Target, holo-[acyl-carrier-protein] synthase: MMKVKVGCDIVEIKRFNKLDSKTLNKIFHKNELKNLKSESLAGLFAAKESCKKVFDDLDWHDIEIKKKRNSKPFLILKKDRDVLNYDLSISHDGEYAIATVVFLTKKP

Starting minibinder: GYRYRVVLDQTITILPRPDGGKRIIIKIRIIIFIFGDDDSSKPIIDIIIVIEERPSSSSRARRRAVAVEIDLDLPPPN

Predicted starting complex, target first:
Amino acid sequence: MMKVKVGCDIVEIKRFNKLDSKTLNKIFHKNELKNLKSESLAGLFAAKESCKKVFDDLDWHDIEIKKKRNSKPFLILKKDRDVLNYDLSISHDGEYAIATVVFLTKKP
Amino acid sequence: GYRYRVVLDQTITILPRPDGGKRIIIKIRIIIFIFGDDDSSKPIIDIIIVIEERPSSSSRARRRAVAVEIDLDLPPPN
């Protein structure tokens, strides 16, 4: 038996204007902060929130989102959650960033 | 055994409400590709999330986007 777990979050991009470094480092990995605009940070935040809604024992730094050249973002969980496979989608509409994550897991 | 691939597609529509609030419609399609030695299957899950937000001067915390967790059981592939 398998389970499909879906998280979805929507955030205002302007929340990420002029955040101080202490706040940014609390939420994001150092690699996630390099050369990112507010809309990108909002997207990463929405993606992390979506993951935390699915697995409520994850902290911000348990979730890392990376992007290789010419590819979609991909997700790394620092805790084992028996994920068989997953997908992640991040988008923006100028005012909001939206992220959805789906995990395929084996039923406990 | 079986191999699994998951593909996710999302769309969002934000509509004004008559009271000045917003209706947010998120449509999510999930395609699960299940591959066995002699068989395969492709279940599709469609999810529609509707968020109604009333206007408010202090609503940023109250009007944070709602995250929805959906726990669905899938039967094993053939």

The site is a face of the target's β-sheet. The binder's first strand runs along the target's N85–S91 stretch, isoleucines from its second and third strands cover target V4, V6, C8 and I10, and its fourth strand lies near target K3 and K53.

All structures and effects here come from computation, not experiment. Each mutant is built on the template, the best design so far, and compared with it. Mutations always refer to the binder.

## Mutant 1

I32→R, D73→S and P76→I versus the template: weaker predicted binding. Position 32, in the second strand, only grazes target V4 and L104, and arginine finds no lasting partner there. In the tail, S73 keeps the aspartate's contact with target M1, and I76 joins it. A charge beside hydrophobic residues may be the cost, but it is not tested alone.

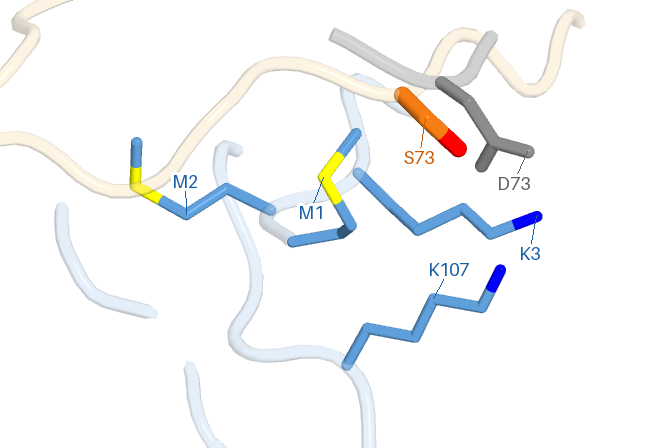
D73→S near target M1 and K3, with the old side chain gray, the new one orange and target residues blue. Dashes in these pictures mark polar contacts in a single prediction; the text goes by what most predictions agree on, which may be fewer bonds.

## Mutant 2

Next come V6→A, Q10→N and D73→E, and the prediction is no real change. In the first strand, alanine gives up side-chain packing against target N85, Y86 and V102, while the shorter N10 still hydrogen-bonds to target S89, S91 and T100. E73 stays against target M1.

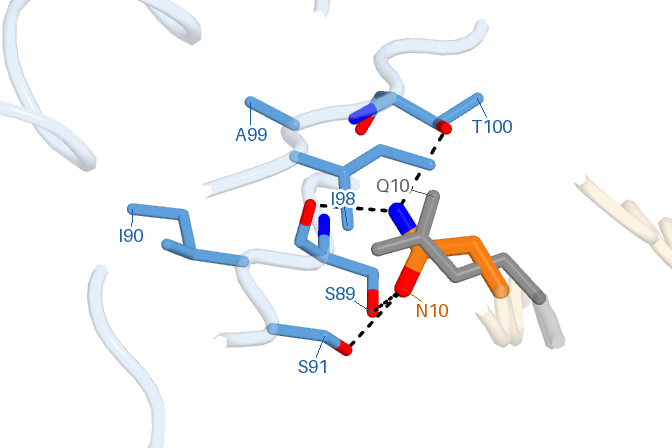
Q10→N among target S89, S91, I98 and T100.

## Mutant 3

With V6→F, I14→L and A67→H, the binder is predicted to grip the target less well. F6 extends its reach to target D87 and F103, L14 stays on target Y96, and H67, in the fourth strand, hydrogen-bonds to the backbone of target K53. These gains don't explain the decline, though binder Q10 loses a hydrogen bond to target S89.

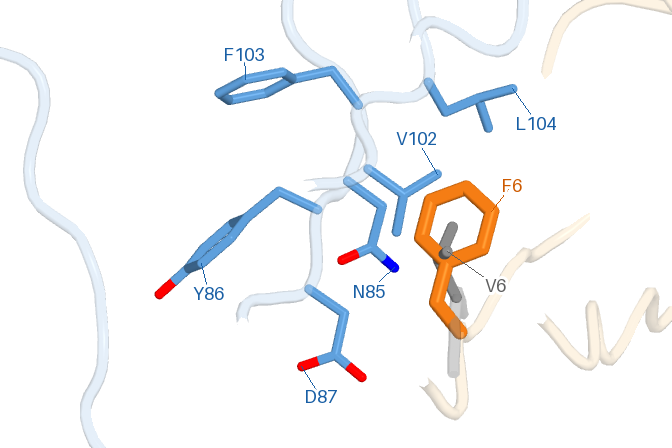
V6→F beside target N85, Y86, V102 and L104.

## Mutant 4

Against the template, the K22→R, I70→R, L74→M mutant ties on predicted affinity. In the second strand, R22 preserves the lysine's salt bridge to target E95 and hydrogen bond to Y96. R70 pairs with target V4 through its backbone, while M74 loosens the tail's hold on target M2.

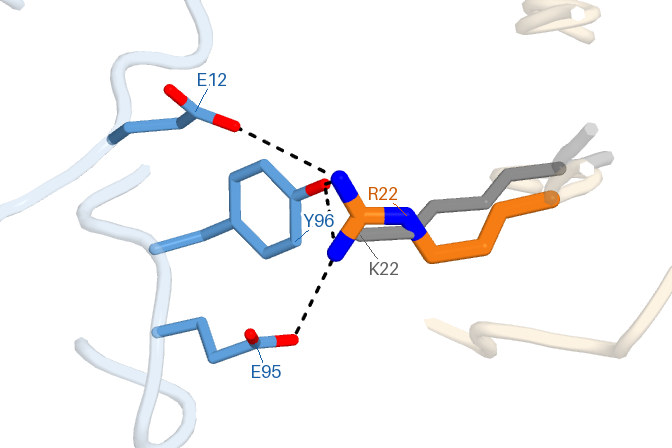
K22→R beside target E95 and Y96.

## Mutant 5

L8→V and Q10→H versus the template: stronger predicted binding. The smaller V8 keeps its backbone hydrogen bond to target D87 but withdraws from S89 and V101. H10 retains hydrogen bonds to target S91 and T100, loses those to S89 and I98, and lays its ring against S89, I98, A99 and T100.

Histidine plausibly suits this half-polar patch because it both packs and bonds, and valine favors a strand, but their contributions cannot be separated. This mutant becomes the template.

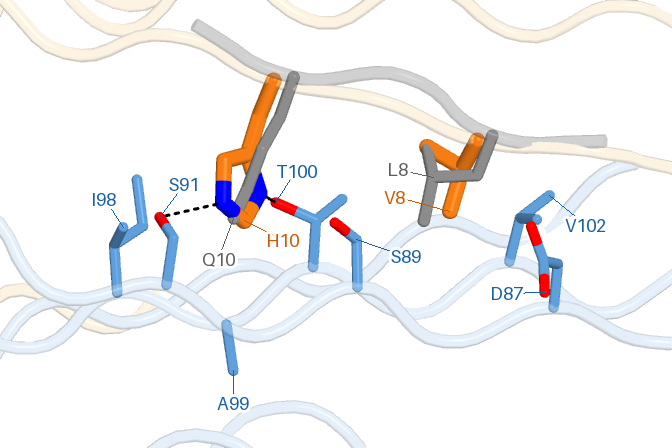
Q10→H and L8→V among target D87, S89, S91, I98 and T100.

## Mutant 6

For I12→P and I47→L, the predicted effect on binding is negligible. Proline, in the first strand, keeps target I98 but lets go of I10 and D93, suggesting those contacts are dispensable. L47, in the third strand, covers target V6 as isoleucine does.

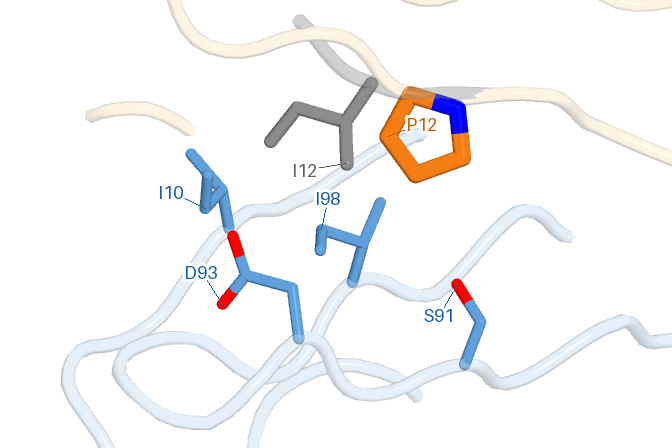
I12→P near target I10, D93 and I98.

## Mutant 7

With I32→F, A65→W and V68→W, the modelled grip weakens. A65, in the loop before the fourth strand, nestles against target D9 and K53 and hydrogen-bonds to D9 through its backbone. Tryptophan loses all this, perhaps for lack of room. W68 stays paired with target V6, and F32 trades target L104 for V4.

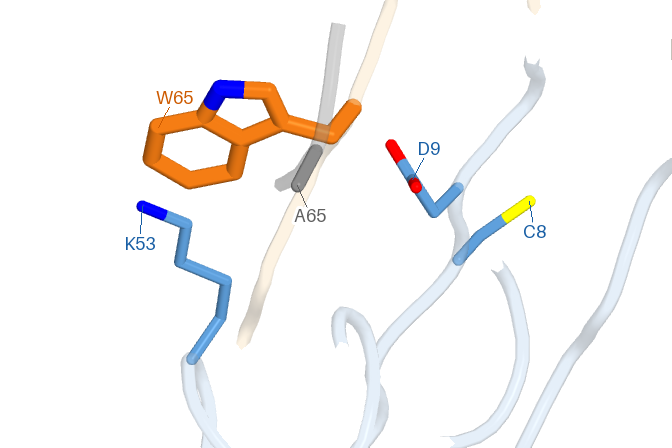
A65→W near target C8, D9 and K53.

## Mutant 8

The I30→W, R64→I, I70→Y mutant loses to the template on predicted affinity. I30, in the second strand, sits between target V6 and V102, whereas tryptophan leaves V102 for V4. Loop residue 64 loses its hold on target I10, and Y70 keeps its backbone pairing while adding packing against target V4. The aromatics may fit this face poorly.

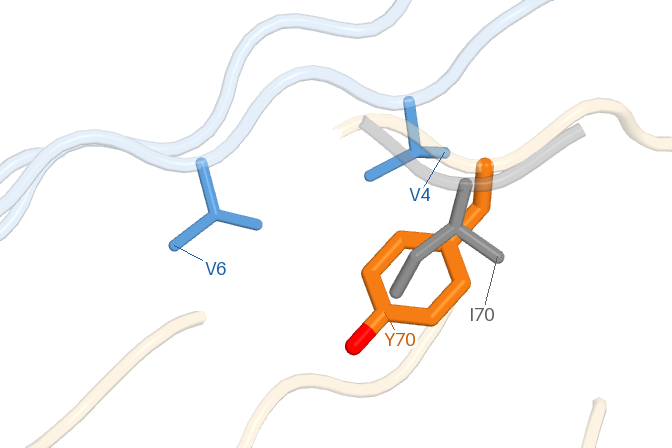
I70→Y beside target V4 and V6.

## Mutant 9

Y4→E and D71→E versus the template: equivalent in the prediction. Early in the first strand, E4 keeps the backbone hydrogen bond to target N85 and the contact with M2, and adds L84 and L104, so the ring seems unnecessary. E71 forms a salt bridge to target K107, with no net benefit.

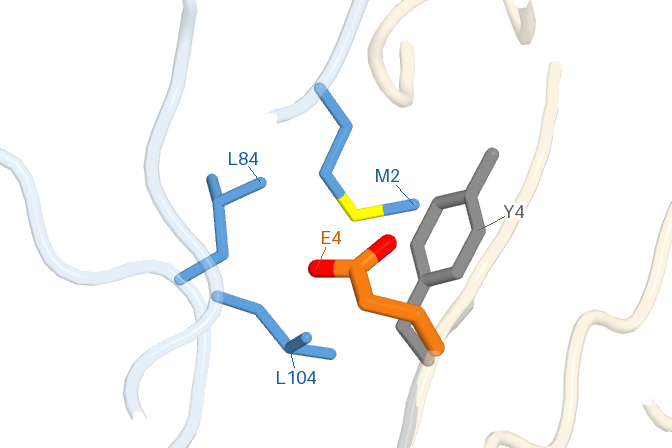
Y4→E among target M2, L84 and L104.

## Mutant 10

Turning to I49→V and E69→N, computed binding holds steady. Position 49, in the third strand, has only a marginal contact with target C8 to lose. N69 forfeits the fourth strand's salt bridge to target K3 and its packing against K3 and K5, apparently at little cost.

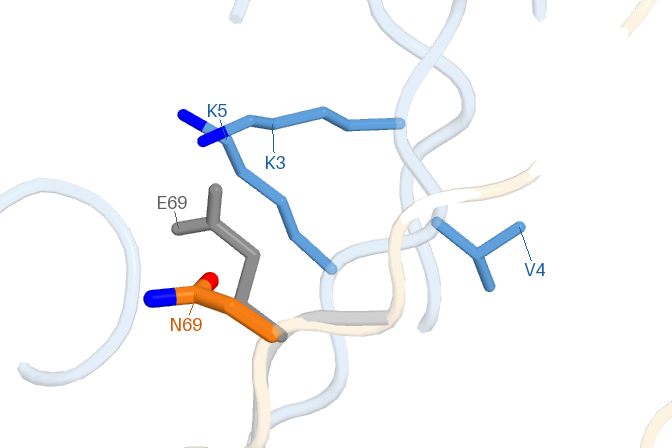
E69→N near target K3, V4 and K5.

## Mutant 11

With K22→W, V66→I and E69→K, the binder is expected to hold the target less firmly. W22 loses the hydrogen bond to target Y96, and I66 touches target I10 but no longer pairs with the C8 backbone. K69 leaves target K3 and K5, possibly repelled by like charge. The whole binder shifts, which makes blame hard to assign.

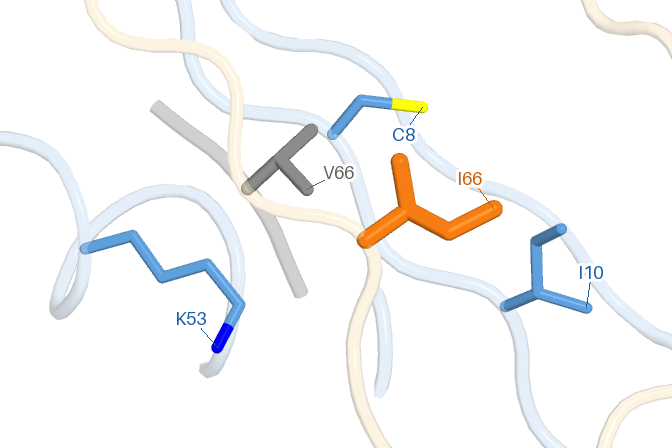
V66→I near target C8, I10 and K53.

## Mutant 12

Against the template, I12→L with I45→P and V66→A draws level on predicted affinity. L12 retains only target I10, P45 takes the third strand off target V4, and A66 loses its backbone pairing with target C8. New contacts with target Y96, from binder I24 and E53, may compensate.

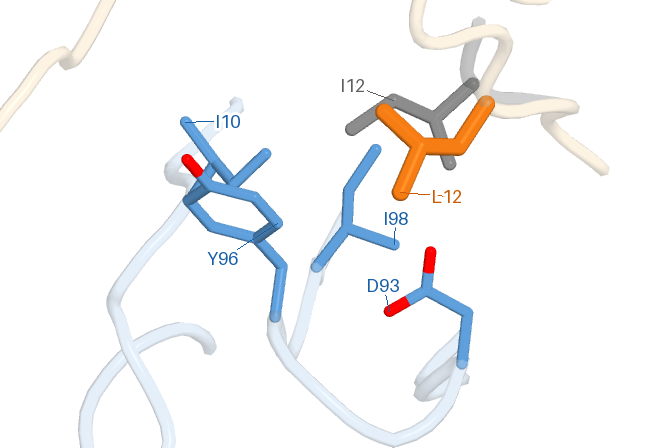
I12→L near target I10, D93, Y96 and I98.

## Mutant 13

V6→F, V66→A and A67→H versus the template: far weaker predicted binding. F6 holds target V102 and L104 but loses N85 and Y86. A66 stays paired with target C8, and H67 again bonds to the target K53 backbone. V66→A was tolerated in mutant 12, whereas the other two also appear in mutant 3. That points to excess bulk at 6, 67 or both.

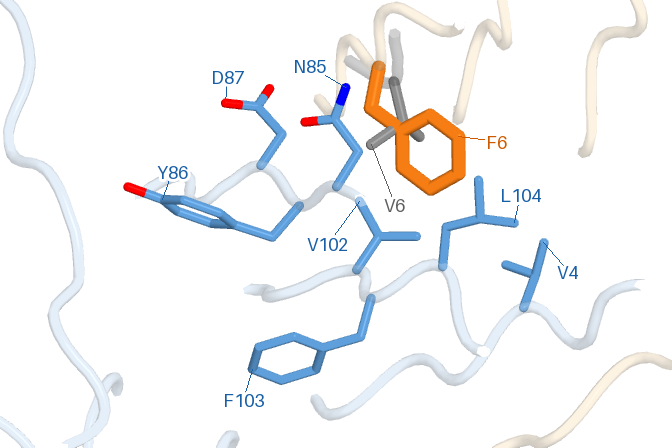
V6→F among target N85, Y86, V102 and L104.

## Mutant 14

For R5→E, E69→Q and L74→A, the call is unchanged predicted binding. Position 5 only brushes the target near N85, whichever its charge. Q69 still rests against target K3 and K5 without the salt bridge, and A74 exchanges packing against target M2 for a backbone hydrogen bond with M1.

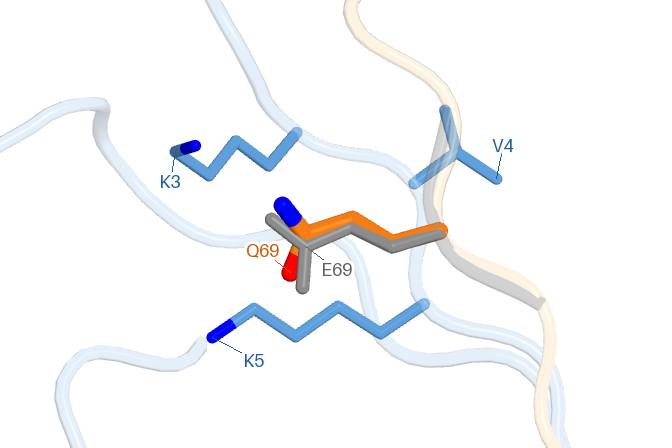
E69→Q beside target K3 and K5.

## Mutant 15

With R5→K and E69→P, the modelled grip is about the same. K5 remains at the fringe of target N85, and P69 has no persistent target contact. As with asparagine and glutamine, the salt bridge to target K3 appears expendable.

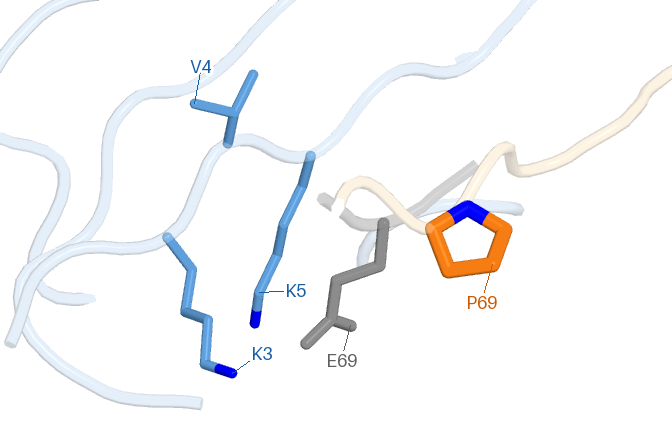
E69→P near target K3, V4 and K5.

## Mutant 16

Against the template, the I12→L, S59→G, P76→L mutant wins on predicted affinity. L12 keeps only target I98, G59 lies clear of the target as the serine does, and L76 skims target M1. Elsewhere, binder A61 gains target R15, and binder I26 replaces I24 against target I10.

These contacts don't readily explain the gain, and I12→L was part of a tie in mutant 12. Glycine may let its loop settle, though that is conjecture. All three mutations pass into the new template.

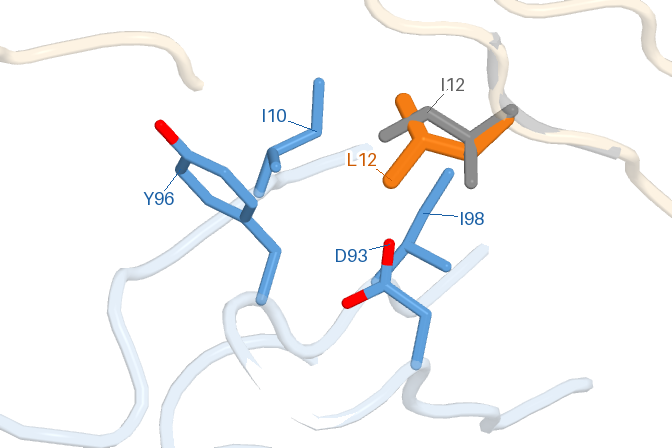
I12→L beside target I10, D93, Y96 and I98.

## Mutant 17

R63→K, A65→G and V68→A versus the template: weaker binding is predicted. Loop residue K63 gains a salt bridge to target E49 and packing against F45, but approaches the like-charged R15. G65 loses the alanine's backbone hydrogen bond to target D9 and its packing against D9 and K53. A68 stays paired with target V6.

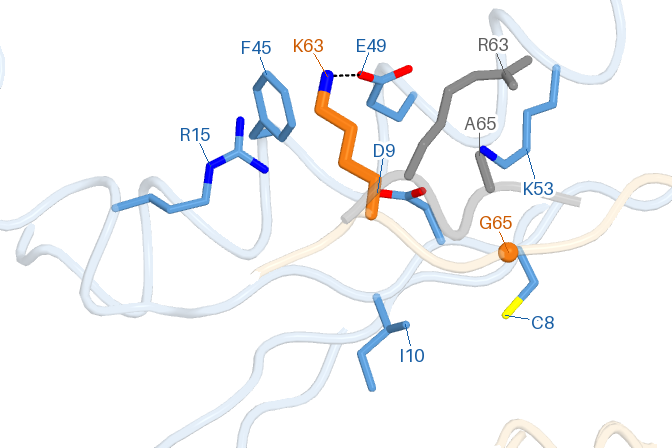
A65→G and R63→K among target D9, R15, F45, E49 and K53.

## Mutant 18

Taking A65→G and V68→A without the lysine, the prediction is again reduced binding, so this pair suffices. G65 once more slips from target D9 and K53, while A68 keeps its backbone pairing. With tryptophan also losing those contacts, alanine looks the right size at 65, although position 68 changes in every such mutant and may share the blame.

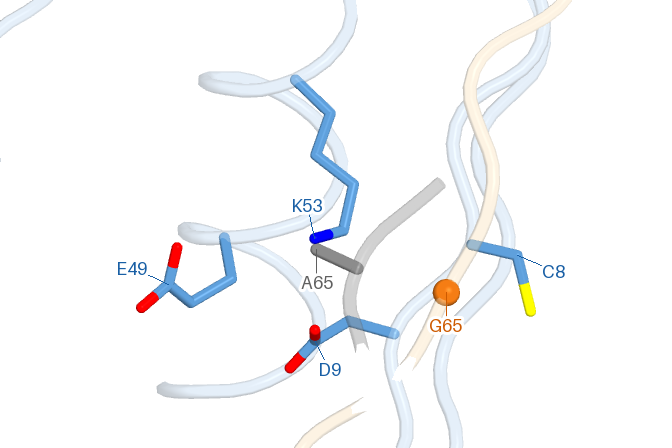
A65→G near target C8, D9 and K53.

## The final design

Mutant 16 is the best overall. It carries L8→V, Q10→H, I12→L, S59→G and P76→L, is predicted to bind better than the start, and has a confidently modelled interface.

Final sequence: GYRYRVVVDHTLTILPRPDGGKRIIIKIRIIIFIFGDDDSSKPIIDIIIVIEERPSSSGRARRRAVAVEIDLDLPLPN

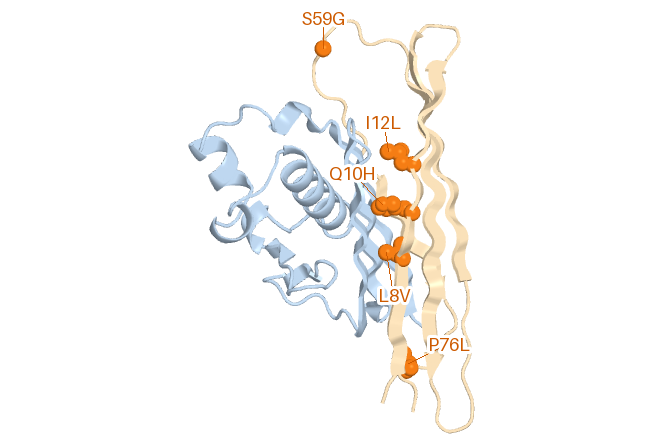
The final complex, with the target pale blue, the binder pale orange and side chains that differ from the start as orange spheres.

The predictions favor a binder that holds this sheet by both edges. Binder positions 4 and 8 make backbone hydrogen bonds to target N85 and D87, while 66, 68, 70 and 72 pair with target C8, V6, V4 and M2. Between them, medium aliphatic side chains at 26, 28, 30, 32 and 47 cover the hydrophobic face.

The favored first strand has compact residues at 6 and 8, and a histidine at 10 that bonds to target S91 and T100 while packing against I98. Alanine is favored at 65 and 67, beside target D9 and K53, together with valine at 68 and lysine or arginine at 22, facing target Y96.

Positions 4, 5 and 12 look permissive, as does 69 with neutral replacements, and added salt bridges bring no evident gain. The things to avoid, each seen only in combination, are bulky rings at 6, 30, 65 or 67, glycine at 65, arginine at 32, and a positive charge at 69 facing the target's lysines.